Engineer: How does an antibody grip a surface where greasy side chains lie among charged ones? The target is a flavodoxin-like domain-containing protein from Methanomassiliicoccales, and the binder is an Fv, numbered sequentially along each chain.

Target: MKTLVTYLSLTGNTKKIAEAIYETISEEKEIKPLAEVKDLDDYNFVFIGFPVHQSGPPAKAKKFIESKAKGRKIALFVTHASPPGVPFLEPILVKCKVIADGSDLVGFFNCQGVLAQQVADMLLKMDDPKFQEFGKMRHTTVGHPNAEEVENARIFAKEIIKKI

Starting Fv: VH: EVQLQQSGAELVKPGASVKLSCTASGFSFTYYYAHWVKQRPEQGLEWIGRIFHGIRDIRYDPKFQGKATITADTSSNSAYLQVSSLTSEDTAVYYCARSPYLAPGMDYWGQGTSVTVSS VL: DIQMTQTTSSLSASLGDRVTISCRASQDIYNFLNWYQQKPDGTVKLLIYYASSLYSGVPSRFSGSGSGTDYSLTISNLEQEDVATYFCQQTLDDVWTFGGGTKLEIK

In silico complex, binder last:
Amino acid sequence: MKTLVTYLSLTGNTKKIAEAIYETISEEKEIKPLAEVKDLDDYNFVFIGFPVHQSGPPAKAKKFIESKAKGRKIALFVTHASPPGVPFLEPILVKCKVIADGSDLVGFFNCQGVLAQQVADMLLKMDDPKFQEFGKMRHTTVGHPNAEEVENARIFAKEIIKKI
Amino acid sequence: EVQLQQSGAELVKPGASVKLSCTASGFSFTYYYAHWVKQRPEQGLEWIGRIFHGIRDIRYDPKFQGKATITADTSSNSAYLQVSSLTSEDTAVYYCARSPYLAPGMDYWGQGTSVTVSS
Amino acid sequence: DIQMTQTTSSLSASLGDRVTISCRASQDIYNFLNWYQQKPDGTVKLLIYYASSLYSGVPSRFSGSGSGTDYSLTISNLEQEDVATYFCQQTLDDVWTFGGGTKLEIK
């Protein structure tokens, strides 16, 4: 009956995807930042989005899902800065999924977003060549989420709505 | 060369506090996790918590909330563990360790600091 | 929180043996499992991360395996320097926990 799209976003990557999902929903809907959601009592379904932070889900997203979304039908959408083939993306996405183990997770979407300059600068200063290489790759992330990734988010939203 | 140098052994009275230090060389604690681990005599390892100053991440095992305080000082390239309201249960060797941002493992450990709580 | 169990607290083996040390998690940890070696002098080293990945500089006679809740560390061709206590650790959760340790001695 009523669907919520909620998100945590630091650089706008996740917000861009949240807006695309929201626009795709034809039924009764709301969109709110995660911090503005007090409870989920008014909603039958929730899309919850967040960026990868500290190689996993942000603490605020984890706390929200575990405390407020328990037993609820939800879908997740996650932004990360990883281009294809970067090691450790799969384990990071697993960490993001498992915070919804107490929920009825109907779908999971992820896409690339821009790597923040501050994060890239930090990676370049680490003494591990693979982190330095990831920091050097920031320029390849500029422009993400792109139009194709945004369209894939709309397709994801349509598929999820059919399932619920 | 990556090294973690911990402060020297402590003999302290019950009810007091102690502050242990861990100074890094060969890398910056600004950009790595610093972890603290407790090992009581003839016991296993207990993870106390971690700090990553560059991303403002501080986490504790709930068992140590209110008991342990982890801080970092980028100017001295050091991490600290304060243990308050000491009892005999706090007699242990305390290790610091680092871990990288994306690879979850404590790859370098300090030598440990022995803390003895006696009346 | 996620509890890690090493049911064997100590074991003895001969030089050249193959030794397997077991670790069980209270829930699926999705291969977020590390192995550490603590020498008798207290020195601690990372051996294995992400269940089966060998840390740089660790001898290839060490290997990790397992999935889900059940994980193992195998030491092939046991050497005198392998006398140590071995700890597993889960890193899935925000609160990291160690197993109780398995002390390895050479008879």

Analyst: All structures and outcomes here are computational predictions, presumably reasonable guesses from a model rather than measured results. Initially, VH covers target Met122, Met126 and Phe131 and forms a salt bridge to Asp127, while VL lies along the target helix bearing Pro91, Val94 and Val98.

Engineer: What does VL Tyr30→Glu do in CDR-L1?

Analyst: It is expected to hurt badly. The tyrosine rests on target Val94 and Val98, and with glutamate the complex cannot be modelled reliably. A carboxylate probably makes a poor cover for these valines. The starting design remains the incumbent.

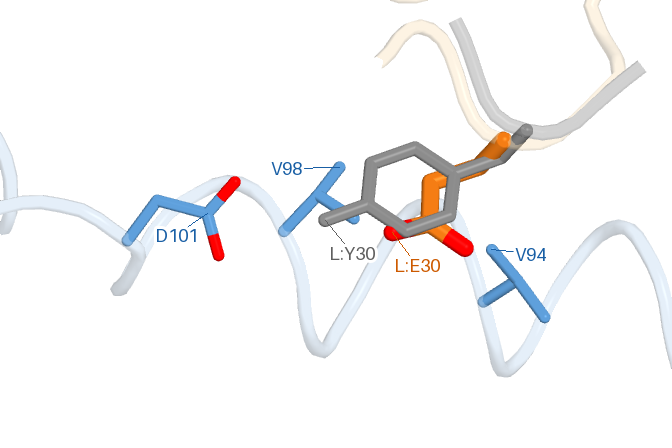
VL Tyr30→Glu near target Val94, Val98 and Asp101, with the old side chain gray, the new orange and target residues blue. Dashes in these pictures mark polar contacts in a single prediction; the text follows the consensus of the predictions, so the two can differ.

Engineer: And VH Ser28→Asp in CDR-H1, with Leu102→Tyr and Pro104→Leu in CDR-H3?

Analyst: Together they are expected to help, and this candidate becomes the incumbent. Tyr102 keeps leucine's contacts with target Ser55, Ile92 and Phe131 and adds Phe88, while Asp28 and Leu104 make no lasting contact. VH Tyr33 gains a hydrogen bond to target Gln54, though VL Asp93 loses its salt bridge to target Lys62. A ring may suit this aromatic patch, but its contribution isn't isolated.

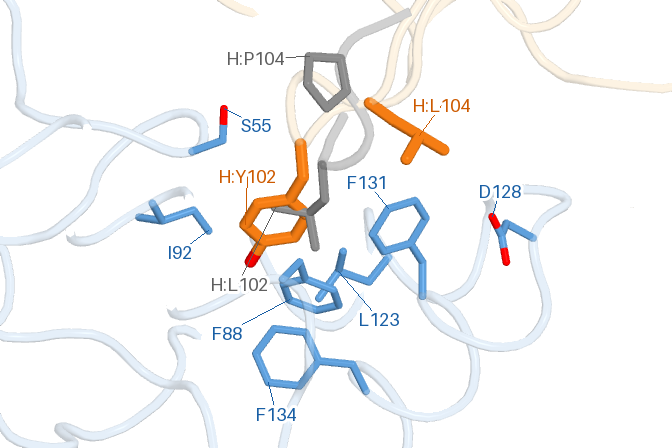
VH Leu102→Tyr and Pro104→Leu with target Ser55, Phe88, Ile92 and Phe131.

Engineer: What about VH Leu104→Arg?

Analyst: That is expected to hurt, so leucine stays. Arginine reaches target Asp128, forming a salt bridge where leucine has no stable partner. However, VH Tyr33 loses its bond to target Gln54, and VH Pro100 leaves target Phe131. The new charge pair apparently doesn't repay the disturbance.

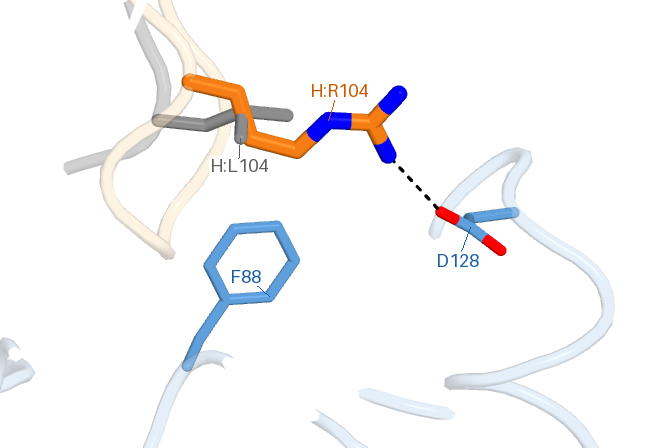
VH Leu104→Arg beside target Phe88 and Asp128.

Engineer: In CDR-H1, how does VH Tyr31→Asn fare?

Analyst: It is expected to hurt severely and is dropped. Tyrosine lies against target Met122 and Lys125, whereas asparagine leaves the Fv without a dependable placement. A short amide may offer too little nonpolar surface for methionine and lysine's hydrocarbon stem.

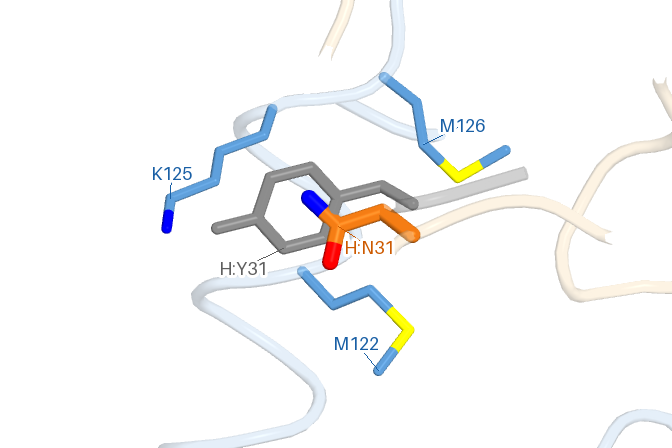
VH Tyr31→Asn with target Met122, Lys125 and Met126.

Engineer: And VH Tyr31→Val?

Analyst: Valine is expected to help and joins the incumbent. It preserves the contacts with target Met122 and Lys125, although VH Tyr102 slips off target Phe88. Read alongside asparagine, this suggests that the position needs nonpolar surface but no ring. The contacts don't explain valine's advantage over tyrosine.

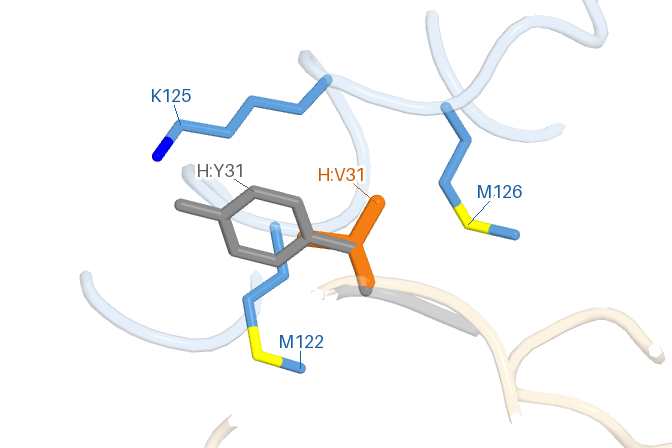
VH Tyr31→Val with target Met122, Lys125 and Met126.

Engineer: Suppose VH Tyr102→Gln comes with VL Tyr50→Thr and Leu92→Tyr.

Analyst: The set is expected to hurt greatly, and the incumbent stands. Beforehand, Tyr102 meets target Ser55, Ile92, Phe131 and Phe134, Tyr50 in CDR-L2 covers target Pro91, and Leu92 in CDR-L3 grazes target Lys95 and Val98. Afterwards, no credible complex emerges. Lost aromatic packing is plausible, but blame can't be divided.

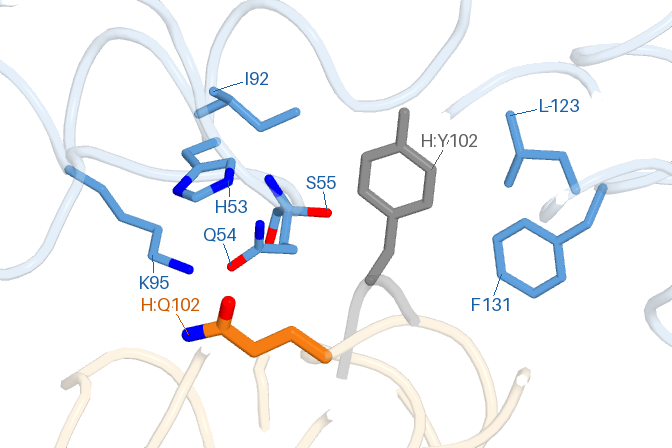
VH Tyr102→Gln amid target Ser55, Ile92, Leu123 and Phe131.

Engineer: What of VH Val31→Thr, Tyr33→Phe and Arg98→Lys?

Analyst: Conservative as they look, they are expected to hurt heavily, and none is kept. The incumbent has Val31 against target Met122 and Lys125, Tyr33 brushing target Gln54, and Arg98 paired with target Asp127. The candidate's binding geometry is uncertain. Added polarity at 31, the missing hydroxyl at 33 or the lost guanidinium at 98 could each matter.

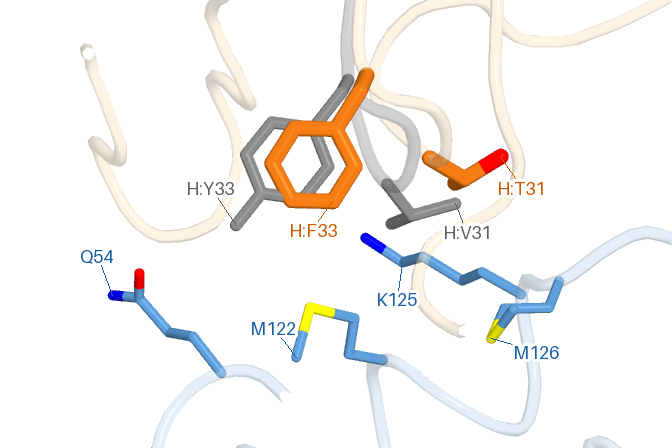
VH Val31→Thr and Tyr33→Phe near target Gln54, Met122 and Lys125.

Engineer: Does VH Asp107→Asn in CDR-H3 matter?

Analyst: It is expected to make little difference, so aspartate stays. Neither residue engages the target consistently. VH Val31 picks up target Met126 and VL Leu92 picks up target Val98, without evident benefit.

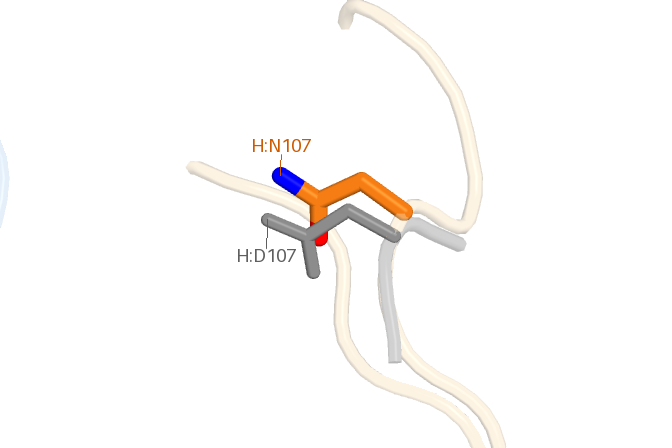
VH Asp107→Asn, with no target residue near enough to draw.

Engineer: How about VH Ile55→Tyr in CDR-H2?

Analyst: Predicted binding is about unchanged, and isoleucine remains. Isoleucine touches target Gln54, and the ring extends that to target His53 and Met122. Meanwhile VH Tyr102 loses target Phe134, so gains and losses may cancel.

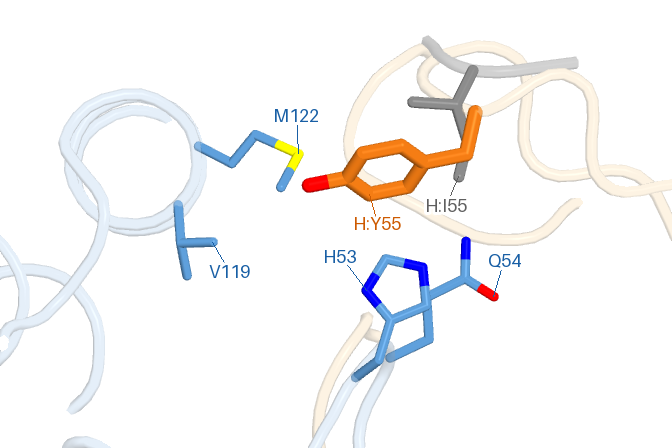
VH Ile55→Tyr beside target His53, Gln54, Val119 and Met122.

Engineer: What happens with VH Val31→Tyr, Tyr101→Glu and Tyr102→Asp?

Analyst: This combination is expected to hurt and is set aside. Position 31 keeps its partners. Glu101 trades target Gln54, Met122 and Met126 for Ser55, while Asp102 abandons target Ser55, Ile92, Phe131 and Phe134 for a salt bridge with Lys95. That pairing seems a poor exchange for burying hydrophobic surface.

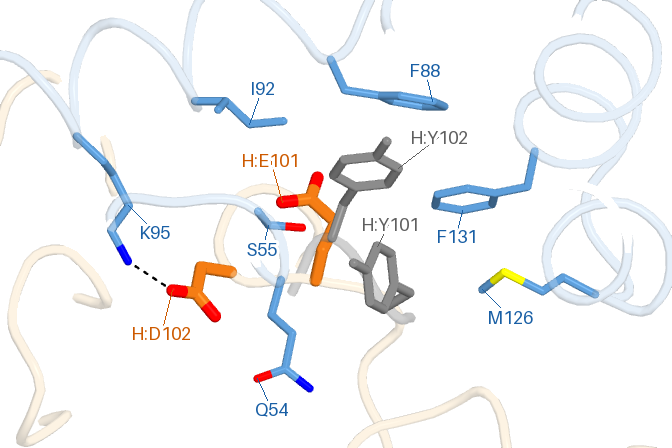
VH Tyr101→Glu and Tyr102→Asp with target Ser55, Ile92, Lys95 and Phe131.

Engineer: And VH Arg98→Ser, Tyr101→Asp and Leu104→Ile, all in CDR-H3?

Analyst: They are expected to hurt, leaving the incumbent in place. Target Asp127 loses its salt bridge with Arg98 and a hydrogen bond from VH Tyr32. VH Asp101 keeps target Gln54 and bonds to Ser55 but releases Met122 and Met126. Ile104 gains target Phe131, apparently too little compensation.

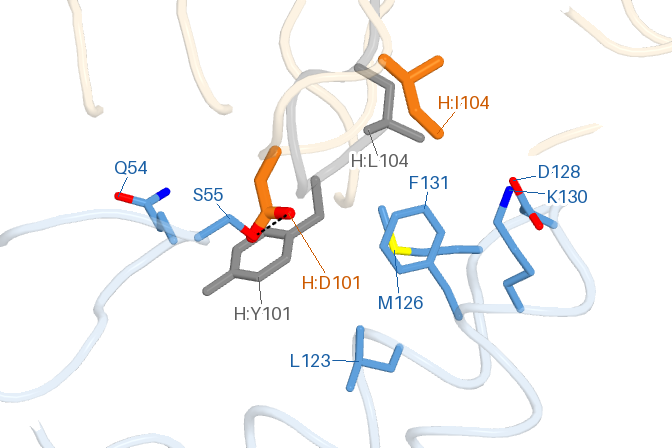
VH Tyr101→Asp and Leu104→Ile near target Gln54, Ser55, Met126 and Phe131.

Engineer: What about VH His53→Gln, Tyr101→Thr and Ala103→Pro?

Analyst: These are expected to help, and all pass into the incumbent. Position 53 in CDR-H2 has no regular partner either way. Thr101 gives up target Met122 and Met126 but keeps Gln54 and adds a backbone hydrogen bond to Ser55. Unlike alanine, Pro103 settles against target Phe88 and Pro91, and VH Tyr102 exchanges target Ser55 for Phe88. Proline may both stiffen the loop and supply nonpolar surface, though the credit belongs to the set.

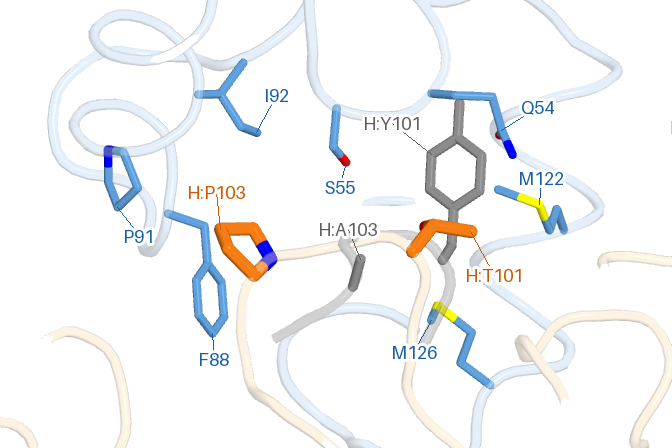
VH Tyr101→Thr and Ala103→Pro with target Gln54, Ser55, Phe88 and Pro91.

Engineer: How do VH Pro100→Glu and Tyr102→Phe fare with VL Tyr30→Asn?

Analyst: They are expected to hurt sharply and aren't retained. Where proline only skims target Met126, Glu100 contacts it and Phe131, but brings negative charge close to target Asp127 and Asp128. Phe102 keeps target Phe88, Ile92 and Phe131, loses Leu123 and gains a backbone bond to Ser55. VL Asn30 holds target Val94 but loses Val98 and the hydrogen bond to target Asp101. Repulsion and reduced helix coverage are both plausible causes.

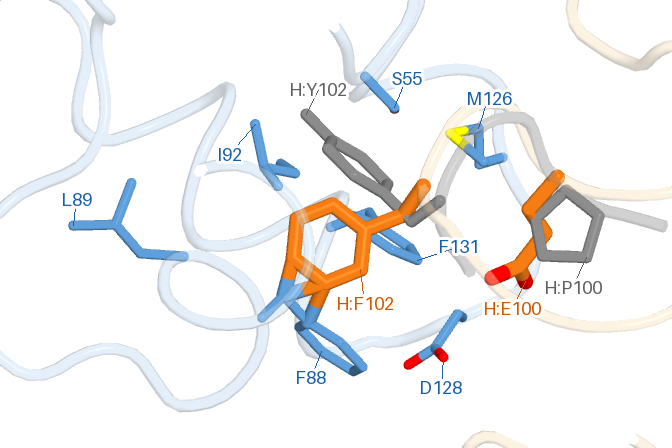
VH Tyr102→Phe and Pro100→Glu among target Phe88, Ile92, Met126, Asp128 and Phe131.

Engineer: And VH Tyr102→Asp and Pro103→Ala with VL Tyr30→Asp?

Analyst: This candidate is expected to hurt binding greatly, so the incumbent holds. The incumbent's residues cover target Phe88, Pro91, Ile92, Val94, Val98, Leu123 and Phe131, and their replacements yield no trustworthy arrangement. Small or charged side chains presumably cannot cover so much greasy surface.

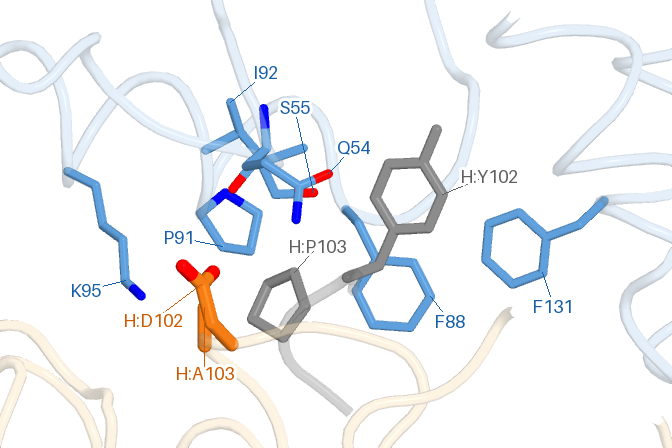
VH Tyr102→Asp and Pro103→Ala, overlaid on the incumbent's pose, with target Phe88, Pro91, Ile92 and Phe131.

Engineer: What of VH Phe52→Tyr, Tyr102→Pro and Leu104→Met?

Analyst: They are expected to hurt and are discarded. Tyr52 in CDR-H2 keeps target Met122 and adds Gln54, but Pro102 touches only target Ser55, vacating tyrosine's hydrophobic cluster. Met104 moves from target Phe88 to Phe131, VL Tyr49 also loses Phe88, and VH Thr101 loses its bond to target Ser55. Uncovering the cluster may be the main cost.

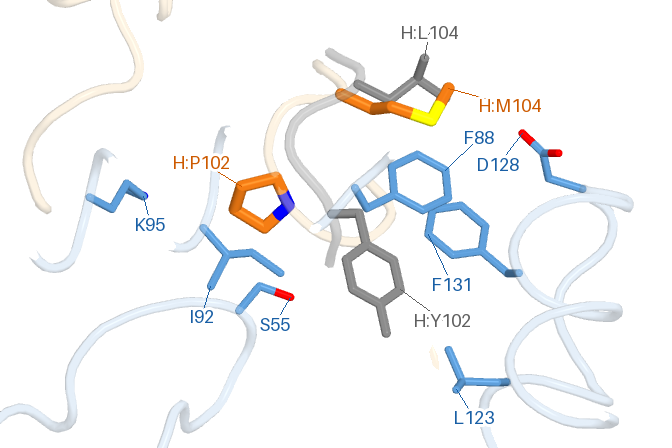
VH Tyr102→Pro and Leu104→Met near target Ser55, Phe88, Ile92 and Phe131.

Engineer: Which design comes out best overall?

Analyst: The one carrying VH Ser28→Asp, Tyr31→Val, His53→Gln, Tyr101→Thr, Leu102→Tyr, Ala103→Pro and Pro104→Leu, with VL unchanged. Together these mutations are expected to help greatly over the start, and the interface is predicted with confidence.

Final Fv: VH: EVQLQQSGAELVKPGASVKLSCTASGFDFTVYYAHWVKQRPEQGLEWIGRIFQGIRDIRYDPKFQGKATITADTSSNSAYLQVSSLTSEDTAVYYCARSPTYPLGMDYWGQGTSVTVSS VL: DIQMTQTTSSLSASLGDRVTISCRASQDIYNFLNWYQQKPDGTVKLLIYYASSLYSGVPSRFSGSGSGTDYSLTISNLEQEDVATYFCQQTLDDVWTFGGGTKLEIK

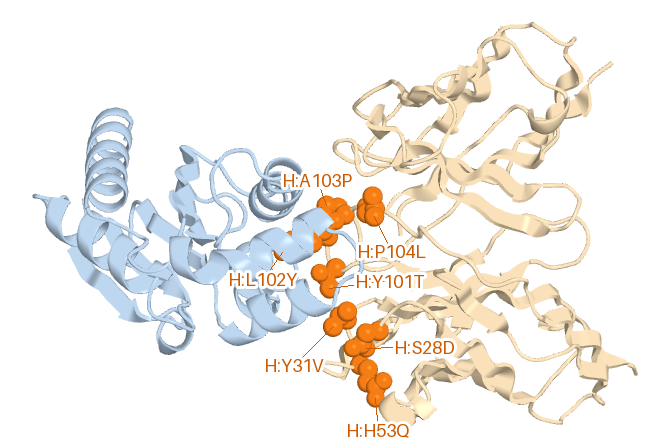
The whole final complex, with the target pale blue, the binder pale orange and side chains that differ from the start as orange spheres.

Engineer: So what does this target want from a binder?

Analyst: The predictions favor hydrophobic coverage with well-placed polar partners around it. In CDR-H3, that means tyrosine at VH 102 against target Phe88, Ile92, Leu123 and Phe131, flanked in VH by a small neutral Thr101 and nonpolar Pro103 and Leu104, although these arrive only in combinations. VH 31 does best with compact, nonpolar valine against target Met122, Lys125 and Met126. The aromatic VL Tyr30, Phe32 and Tyr50 cover the target helix from Pro91 to Val98. For polar anchors, VH Arg98 and Tyr32 hold target Asp127, and VH Tyr33 bonds to target Gln54.

The predictions disfavor glutamate at VL 30, asparagine at VH 31 and arginine at VH 104. They also count against combinations that replace VH Tyr102 or Arg98, or put an acid beside target Asp127 and Asp128. A new salt bridge is not expected to make up for disrupted packing here.